Target, endoribonuclease YbeY from Bacillota: MATNNKVEISIEQKEVKIEPGIKLLMRRTCHAVLLGEEFKDKCEIGIRIVNDEIIQELNRVHRNIDEPTDVLSFPIGENGVYEKNPSTGAVILGDIVINAQRVVEQAEKYRHSVQREFAYLTAHSMLHLLGYDHVNGGLEEVRMREKEEAVLTQLGLAKGTNYYMED

Starting nanobody: QVQLQESGGGLVQPGGSLRLSCAASGSNFIVAFFGWYRQDPGKGRELVALITLTGFTAYAGSVKGRFTISRDNAKNTVYLEMSSLKPEDTAVYYCNARVVLSGQKPQDFWGQGTQVTVSS

The predicted pose of the binder on its target:
Amino acid sequence: MATNNKVEISIEQKEVKIEPGIKLLMRRTCHAVLLGEEFKDKCEIGIRIVNDEIIQELNRVHRNIDEPTDVLSFPIGENGVYEKNPSTGAVILGDIVINAQRVVEQAEKYRHSVQREFAYLTAHSMLHLLGYDHVNGGLEEVRMREKEEAVLTQLGLAKGTNYYMED
Amino acid sequence: QVQLQESGGGLVQPGGSLRLSCAASGSNFIVAFFGWYRQDPGKGRELVALITLTGFTAYAGSVKGRFTISRDNAKNTVYLEMSSLKPEDTAVYYCNARVVLSGQKPQDFWGQGTQVTVSS
């Protein structure tokens, strides 16, 4: 039975133990973003969970910055025009690369759960794959931030509720 | 400025093999994905195979199992290994690249095409 969306997640690092349920949370995050954007087509998304070394090399080539970063996204579509997998008919949205070491560091720094930080970076990257771009000004950045927090709220990971408890 | 240079087309007998190459040249860019498309005379272009920066691949059903796409990110080069070629694979093959320049929107680039002919 073919489902609506395929989110292929690979763990390609050993520096951070990925707790049970993180992959499911990231898939649910992708679904929540797609629903909030009213994206009706079947989608395929690739996610790689990597370390400082792997993402630093991609960041050097992608941004000409030879430093680790927390996430990189590589959209395939532009202006609502997407390539489709000819065998499945699904829209190929693109790739997300998440640095697990930076997730842990940022969760500690910002006093968030690791779960919230993975979900945040996933939601942020999904919006980029869908064509949102905060480089063009403050209004679009505010819209992205609002959409990201709405998704986190849906997932029970809202910041500032004071009732959220990490398991 | 990104330019694509294709090579490797030609005439081959049914059941034969060819390897297509496409190199992207320029400075300060990433190829988010490469695609191989083909076009029969009088028809539109169809996607044959696609490969993303991180190695995700997709194939047309008619070539799955016979064609293999790969890329060398250090050389910004994509390859299409074609085996068990059939007369139906005869077409002009085009390389496509979705390129991301630092701080700019992604742009599509196309090669000029290379002819693949499968006949006795």

The site spans YbeY's helix residues Val61 and His62, strand residues Arg48, Phe74 and Asp95, and the loop from Ile76 to Ser87. Numbering is sequential along each chain, not by an antibody scheme. All structures and effects on binding are a model's estimates, not measurements. Each mutant is built on the baseline, the best design so far, and swaps are always in the binder.

Ile30Leu+Pro106Ala changes a CDR1 residue lying against target Val61 and His62 and a CDR3 residue against Glu78. Predicted binding is on par with the baseline, which stays. Leu30 meets target His62 and Phe74, Ala106 only grazes Glu78, and binder Phe56 reaches Lys6, so gains and losses may cancel.

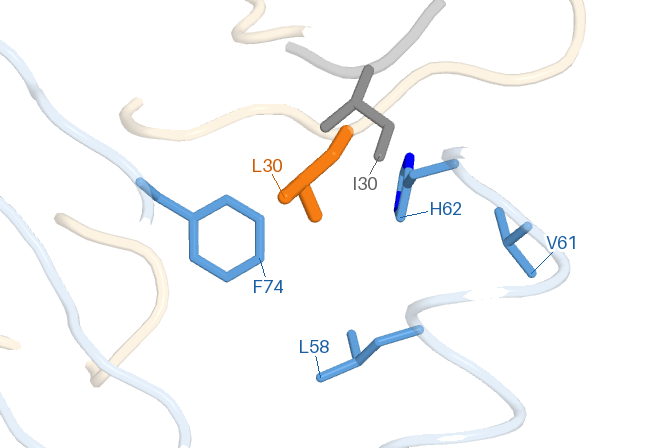
Ile30Leu with target Leu58, Val61, His62 and Phe74 (old side chain gray, new orange, target blue). Dashes in these pictures mark polar contacts in a single prediction; the description keeps to bonds found in a majority of the models.

Thr52Asn+Thr54Val replaces two CDR2 threonines that hydrogen-bond to target Asp95, with Thr54 also touching Arg48. The pair lowers predicted affinity, and the complex cannot be modelled confidently. Valine resembles threonine in shape but lacks its hydroxyl, a plausible cost, though either swap could be responsible.

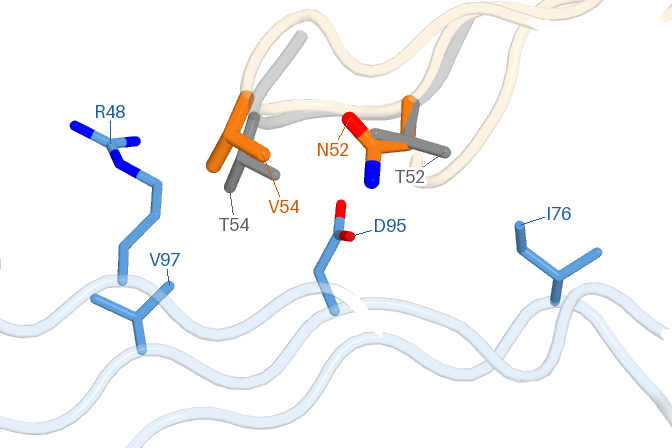
Thr52Asn+Thr54Val laid onto the earlier pose, with target Arg48 and Asp95.

Tyr59Arg+Ser102Arg+Lys105Gly alters a residue whose backbone bonds to target Ser87 and two that brush Arg63 and Glu78. The mutant is predicted to be the weaker binder. Its placement is uncertain, so contacts cannot explain why.

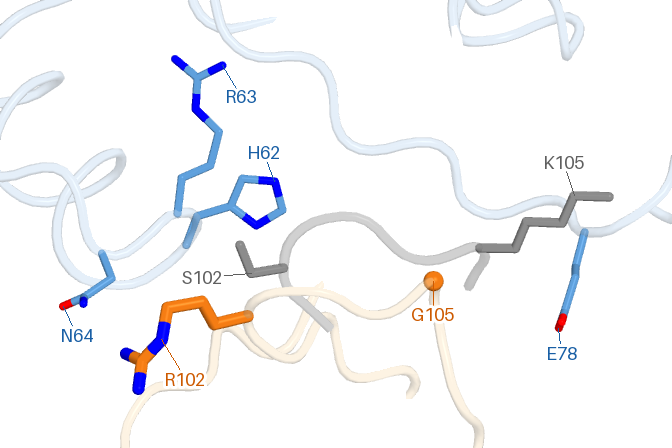
Ser102Arg and Lys105Gly with target Arg63 and Glu78.

Thr52Gly+Leu53Ile+Ser102Gln changes residues that respectively bond to target Asp95, rest on Phe74 and graze Arg63. The predicted binding outlook is strongly positive, and this becomes the baseline. Ile53 contacts target Leu58, Phe74 and Asp95, bonding to the last through its backbone, while Gly52 hardly touches and Gln102 has no steady partner. Binder Ala32 and Phe33 also reach target Phe74. Removing the side chain at 52 may let the loops settle closer, but no swap is isolated.

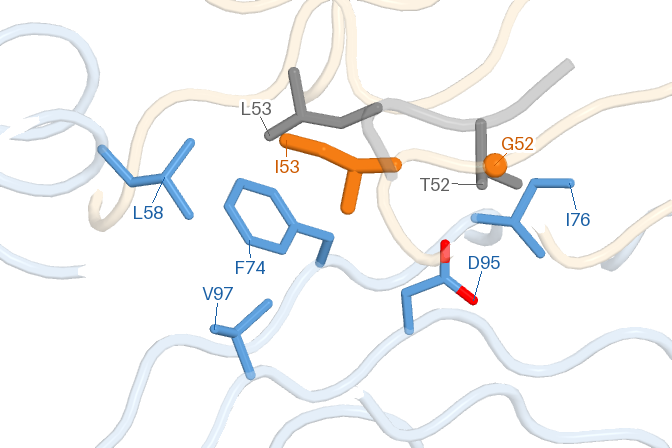
Thr52Gly and Leu53Ile with target Leu58, Phe74 and Asp95.

Thr54Gln replaces a residue that lies along target Gly46, Ile47 and Arg48 and holds Asp95 by both backbone and hydroxyl. Relative to the baseline, modelled binding deteriorates sharply. No reliable pose emerges; glutamine is probably too long to reproduce that close bond.

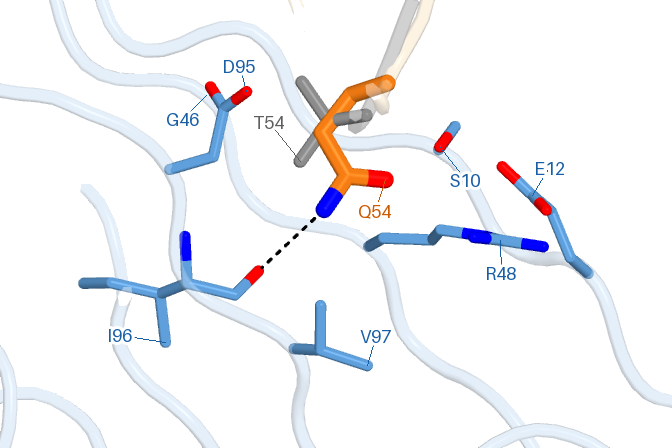
Thr54Gln with target Gly46, Arg48 and Asp95.

Arg98Leu removes a CDR3 side chain that leans on target Ile76 and bonds to its backbone. The computed verdict is much worse binding, with no dependable structure. Leucine's shorter, nonpolar side chain cannot donate that bond, which may matter here.

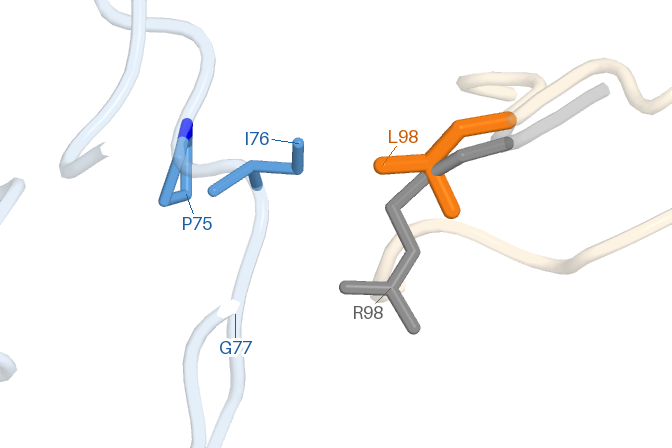
Arg98Leu with target Pro75, Ile76 and Gly77.

Phe56Leu swaps a CDR2 ring covering target Glu8, Glu44, Gly46 and Ile92. Predicted binding matches the baseline, which is kept. Leu56 trades target Ile92 for Ile45 and retains the rest, suggesting that aromaticity is dispensable.

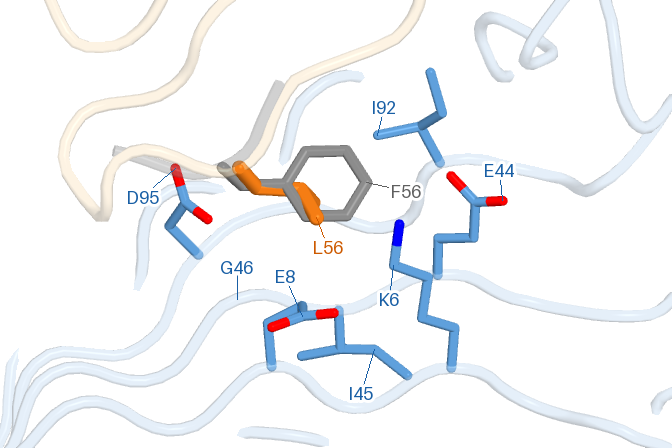
Phe56Leu with target Glu8, Glu44, Ile45, Gly46 and Ile92.

Ile53Trp enlarges the residue seated among target Leu58, Phe74 and Asp95. It greatly lowers expected affinity. The model cannot place this mutant reliably, perhaps because the indole overfills the space.

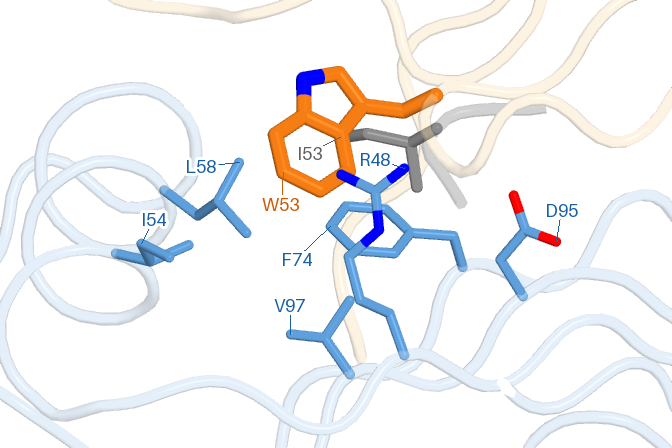
Ile53Trp with target Leu58, Phe74 and Asp95.

Phe33His+Phe56Leu+Arg98Leu combines two earlier swaps with one at a CDR1 ring touching target Phe74, Ile76, Gly94 and Asp95. The mutant is predicted to be neither stronger nor weaker and is not kept. His33 stays on target Ile76 and hydrogen-bonds to Asp95, while Leu98 only skims Ile76. Since Arg98Leu alone is costly, its companions apparently compensate, possibly through the new bond.

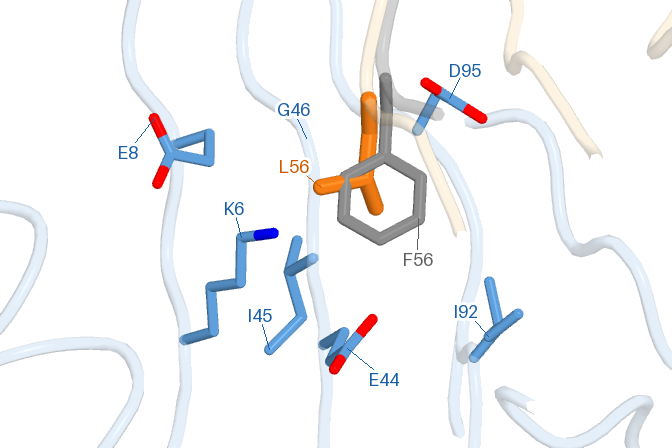
Phe56Leu with target Glu8, Glu44, Ile45 and Gly46.

Thr54Trp+Val100Ser replaces the threonine bonded to target Asp95 and a valine grazing His62. The computed binding outlook is strongly negative. Trp54 lies against target Arg48, Leu58 and Val97 without either Asp95 bond, and binder Phe33 and Ile53 also lose packing against that aspartate. The bulky ring probably disrupts this whole cluster.

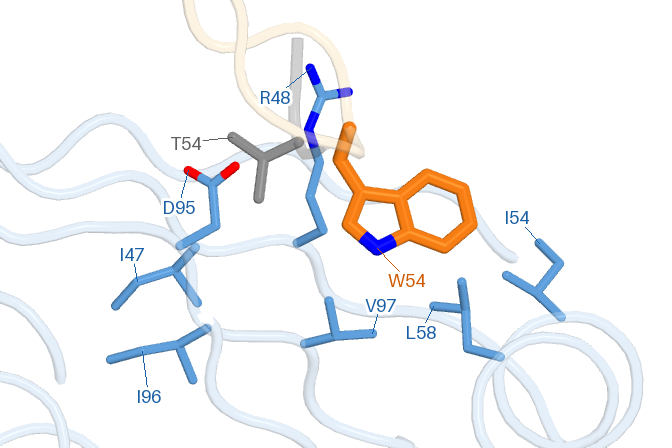
Thr54Trp with target Arg48, Leu58, Asp95 and Val97.

Phe33Leu+Thr54Ile+Pro106Asn changes two neighbours of target Asp95 and a proline now lacking a steady partner. Predicted binding falls far below the baseline. Ile54 keeps threonine's packing but neither hydrogen bond, and Leu33 retains only target Ile76. Asn106 adds bonds to target Pro75, Ile76 and Glu78, apparently too little to compensate.

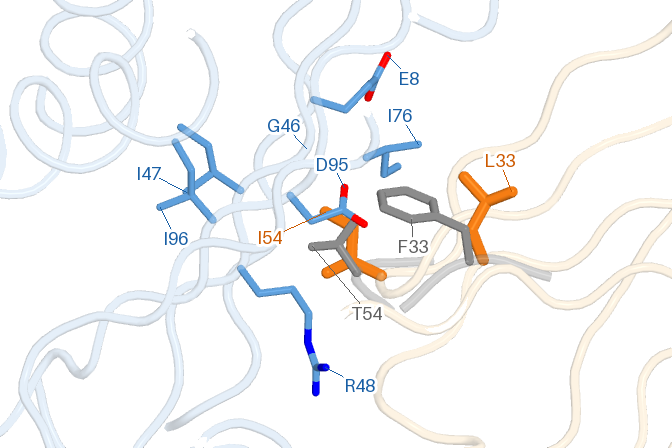
Phe33Leu and Thr54Ile with target Arg48, Ile76 and Asp95.

Gly52Glu+Lys105Arg alters residues in faint contact with target Asp95 and Glu78, respectively. Predicted binding worsens greatly, and the pose is uncertain. Glutamate would plausibly both crowd and repel the aspartate.

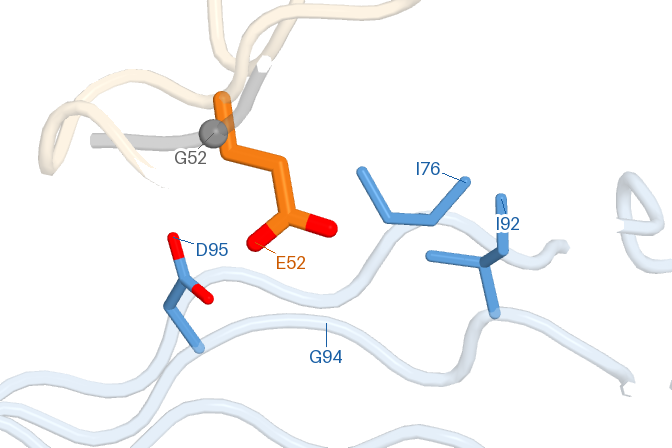
Gly52Glu with target Ile76, Ile92, Gly94 and Asp95.

Thr54Pro+Pro106Arg replaces the threonine holding target Asp95 and the unengaged CDR3 proline. Expected binding is far worse than the baseline's, with no trustworthy pose. Proline at 54 has neither a hydroxyl nor a backbone NH to offer the carboxylate, a likely cause.

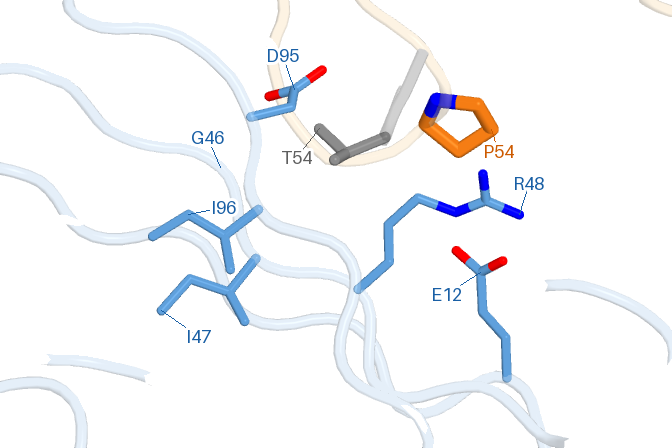
Thr54Pro with target Gly46, Arg48 and Asp95.

Arg98Lys shortens the cation bonded to the backbone of target Ile76. It raises predicted affinity and joins the baseline. Lys98 still rests on target Ile76 but exchanges the backbone bond for a salt bridge with Glu83, which may make better use of the charge.

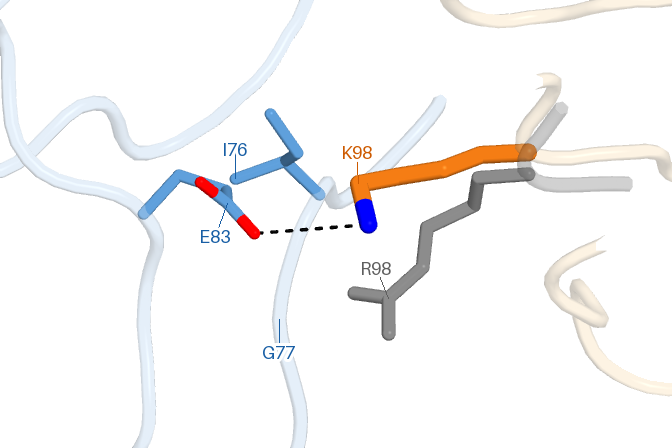
Arg98Lys with target Ile76, Gly77 and Glu83.

Phe33Trp+Tyr59Phe+Lys105Ala changes the ring on target Phe74, Ile76, Gly94 and Asp95, plus the partners of Ser87 and Glu78. This mutant is computed to be the weaker binder. Trp33 bonds to target Phe74's backbone instead of packing against it, the other two keep their contacts, and binder Leu50 leaves target Ile92. Bulk at 33 or lost charge at 105 could be responsible.

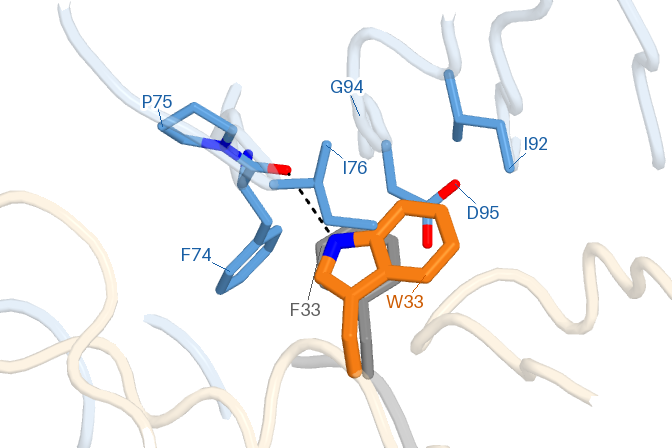
Phe33Trp with target Phe74, Ile76, Ile92 and Asp95.

Gly52Thr+Val100Thr+Gln102Glu alters the glycine beside target Asp95, a valine now on His62 and Phe74, and a glutamine brushing Val61 and His62. The predicted effect on binding is strongly negative. Thr52 regains its Asp95 bond, but binder Phe33 loses target Phe74, Gly94 and Asp95, and Thr100 and Glu102 make only glancing contacts. A side chain at 52 may displace the ring.

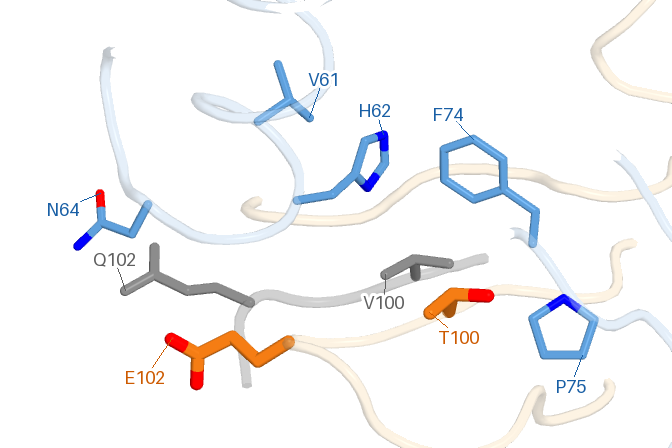
Val100Thr and Gln102Glu with target His62, Asn64 and Phe74.

Gly52Ser+Lys105Arg changes the same glycine and a lysine resting on target Glu78. Against the baseline, predicted binding deteriorates steeply. Ser52 bonds to target Asp95 and Arg105 stays on Glu78, but binder Leu50 loses Ile76 and Ile92, and binder Ile53 loses a backbone bond to Arg48. Even a small side chain at 52 seems to unseat CDR2.

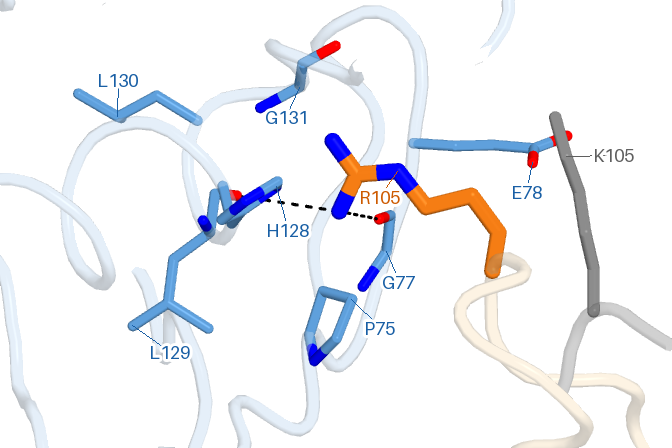
Lys105Arg with target Pro75, Gly77 and Glu78.

Ile30Leu+Lys105Arg changes the residue against target Leu58, Val61 and His62, and again the lysine on Glu78. The computed verdict is improved binding, and both swaps are kept. Leu30 moves to target Glu57, binder Val31 takes up Val61, His62 and Phe74, and Arg105 forms a salt bridge with Glu78. Either swap may help, and Arg105's presence here suggests that position 52 explains its earlier pairings' losses.

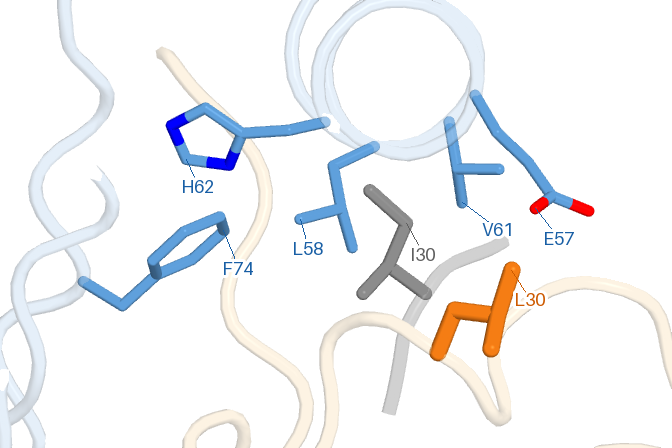
Ile30Leu with target Glu57, Leu58, Val61 and His62.

The best design carries Ile30Leu+Thr52Gly+Leu53Ile+Arg98Lys+Ser102Gln+Lys105Arg. Its interface is modelled confidently, and it is predicted to bind far better than the start.

Final sequence: QVQLQESGGGLVQPGGSLRLSCAASGSNFLVAFFGWYRQDPGKGRELVALIGITGFTAYAGSVKGRFTISRDNAKNTVYLEMSSLKPEDTAVYYCNAKVVLQGQRPQDFWGQGTQVTVSS

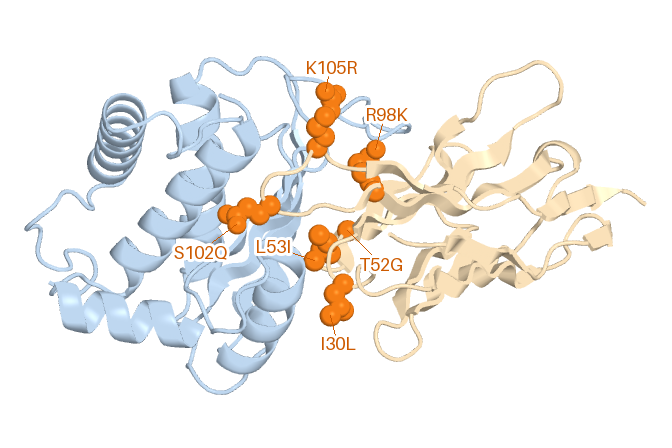
The final complex, with target pale blue, binder pale orange and side chains changed from the start as orange spheres.

The predictions favor a CDR2 fitted closely around target Asp95. In the binder, that means glycine at 52, a medium-sized aliphatic residue such as isoleucine at 53, and threonine at 54, bonding through both backbone and hydroxyl. Binder Phe33 and Val31 cover the adjoining surface around target Phe74, while position 56 accepts phenylalanine or leucine.

In CDR3 they favor cations facing the acidic loop: arginine at 105 for target Glu78, and lysine at 98 against target Ile76, although its Glu83 salt bridge is absent from the final model. They argue against replacing Thr54, putting tryptophan at 53, or restoring a side chain at 52, even one that adds a hydrogen bond.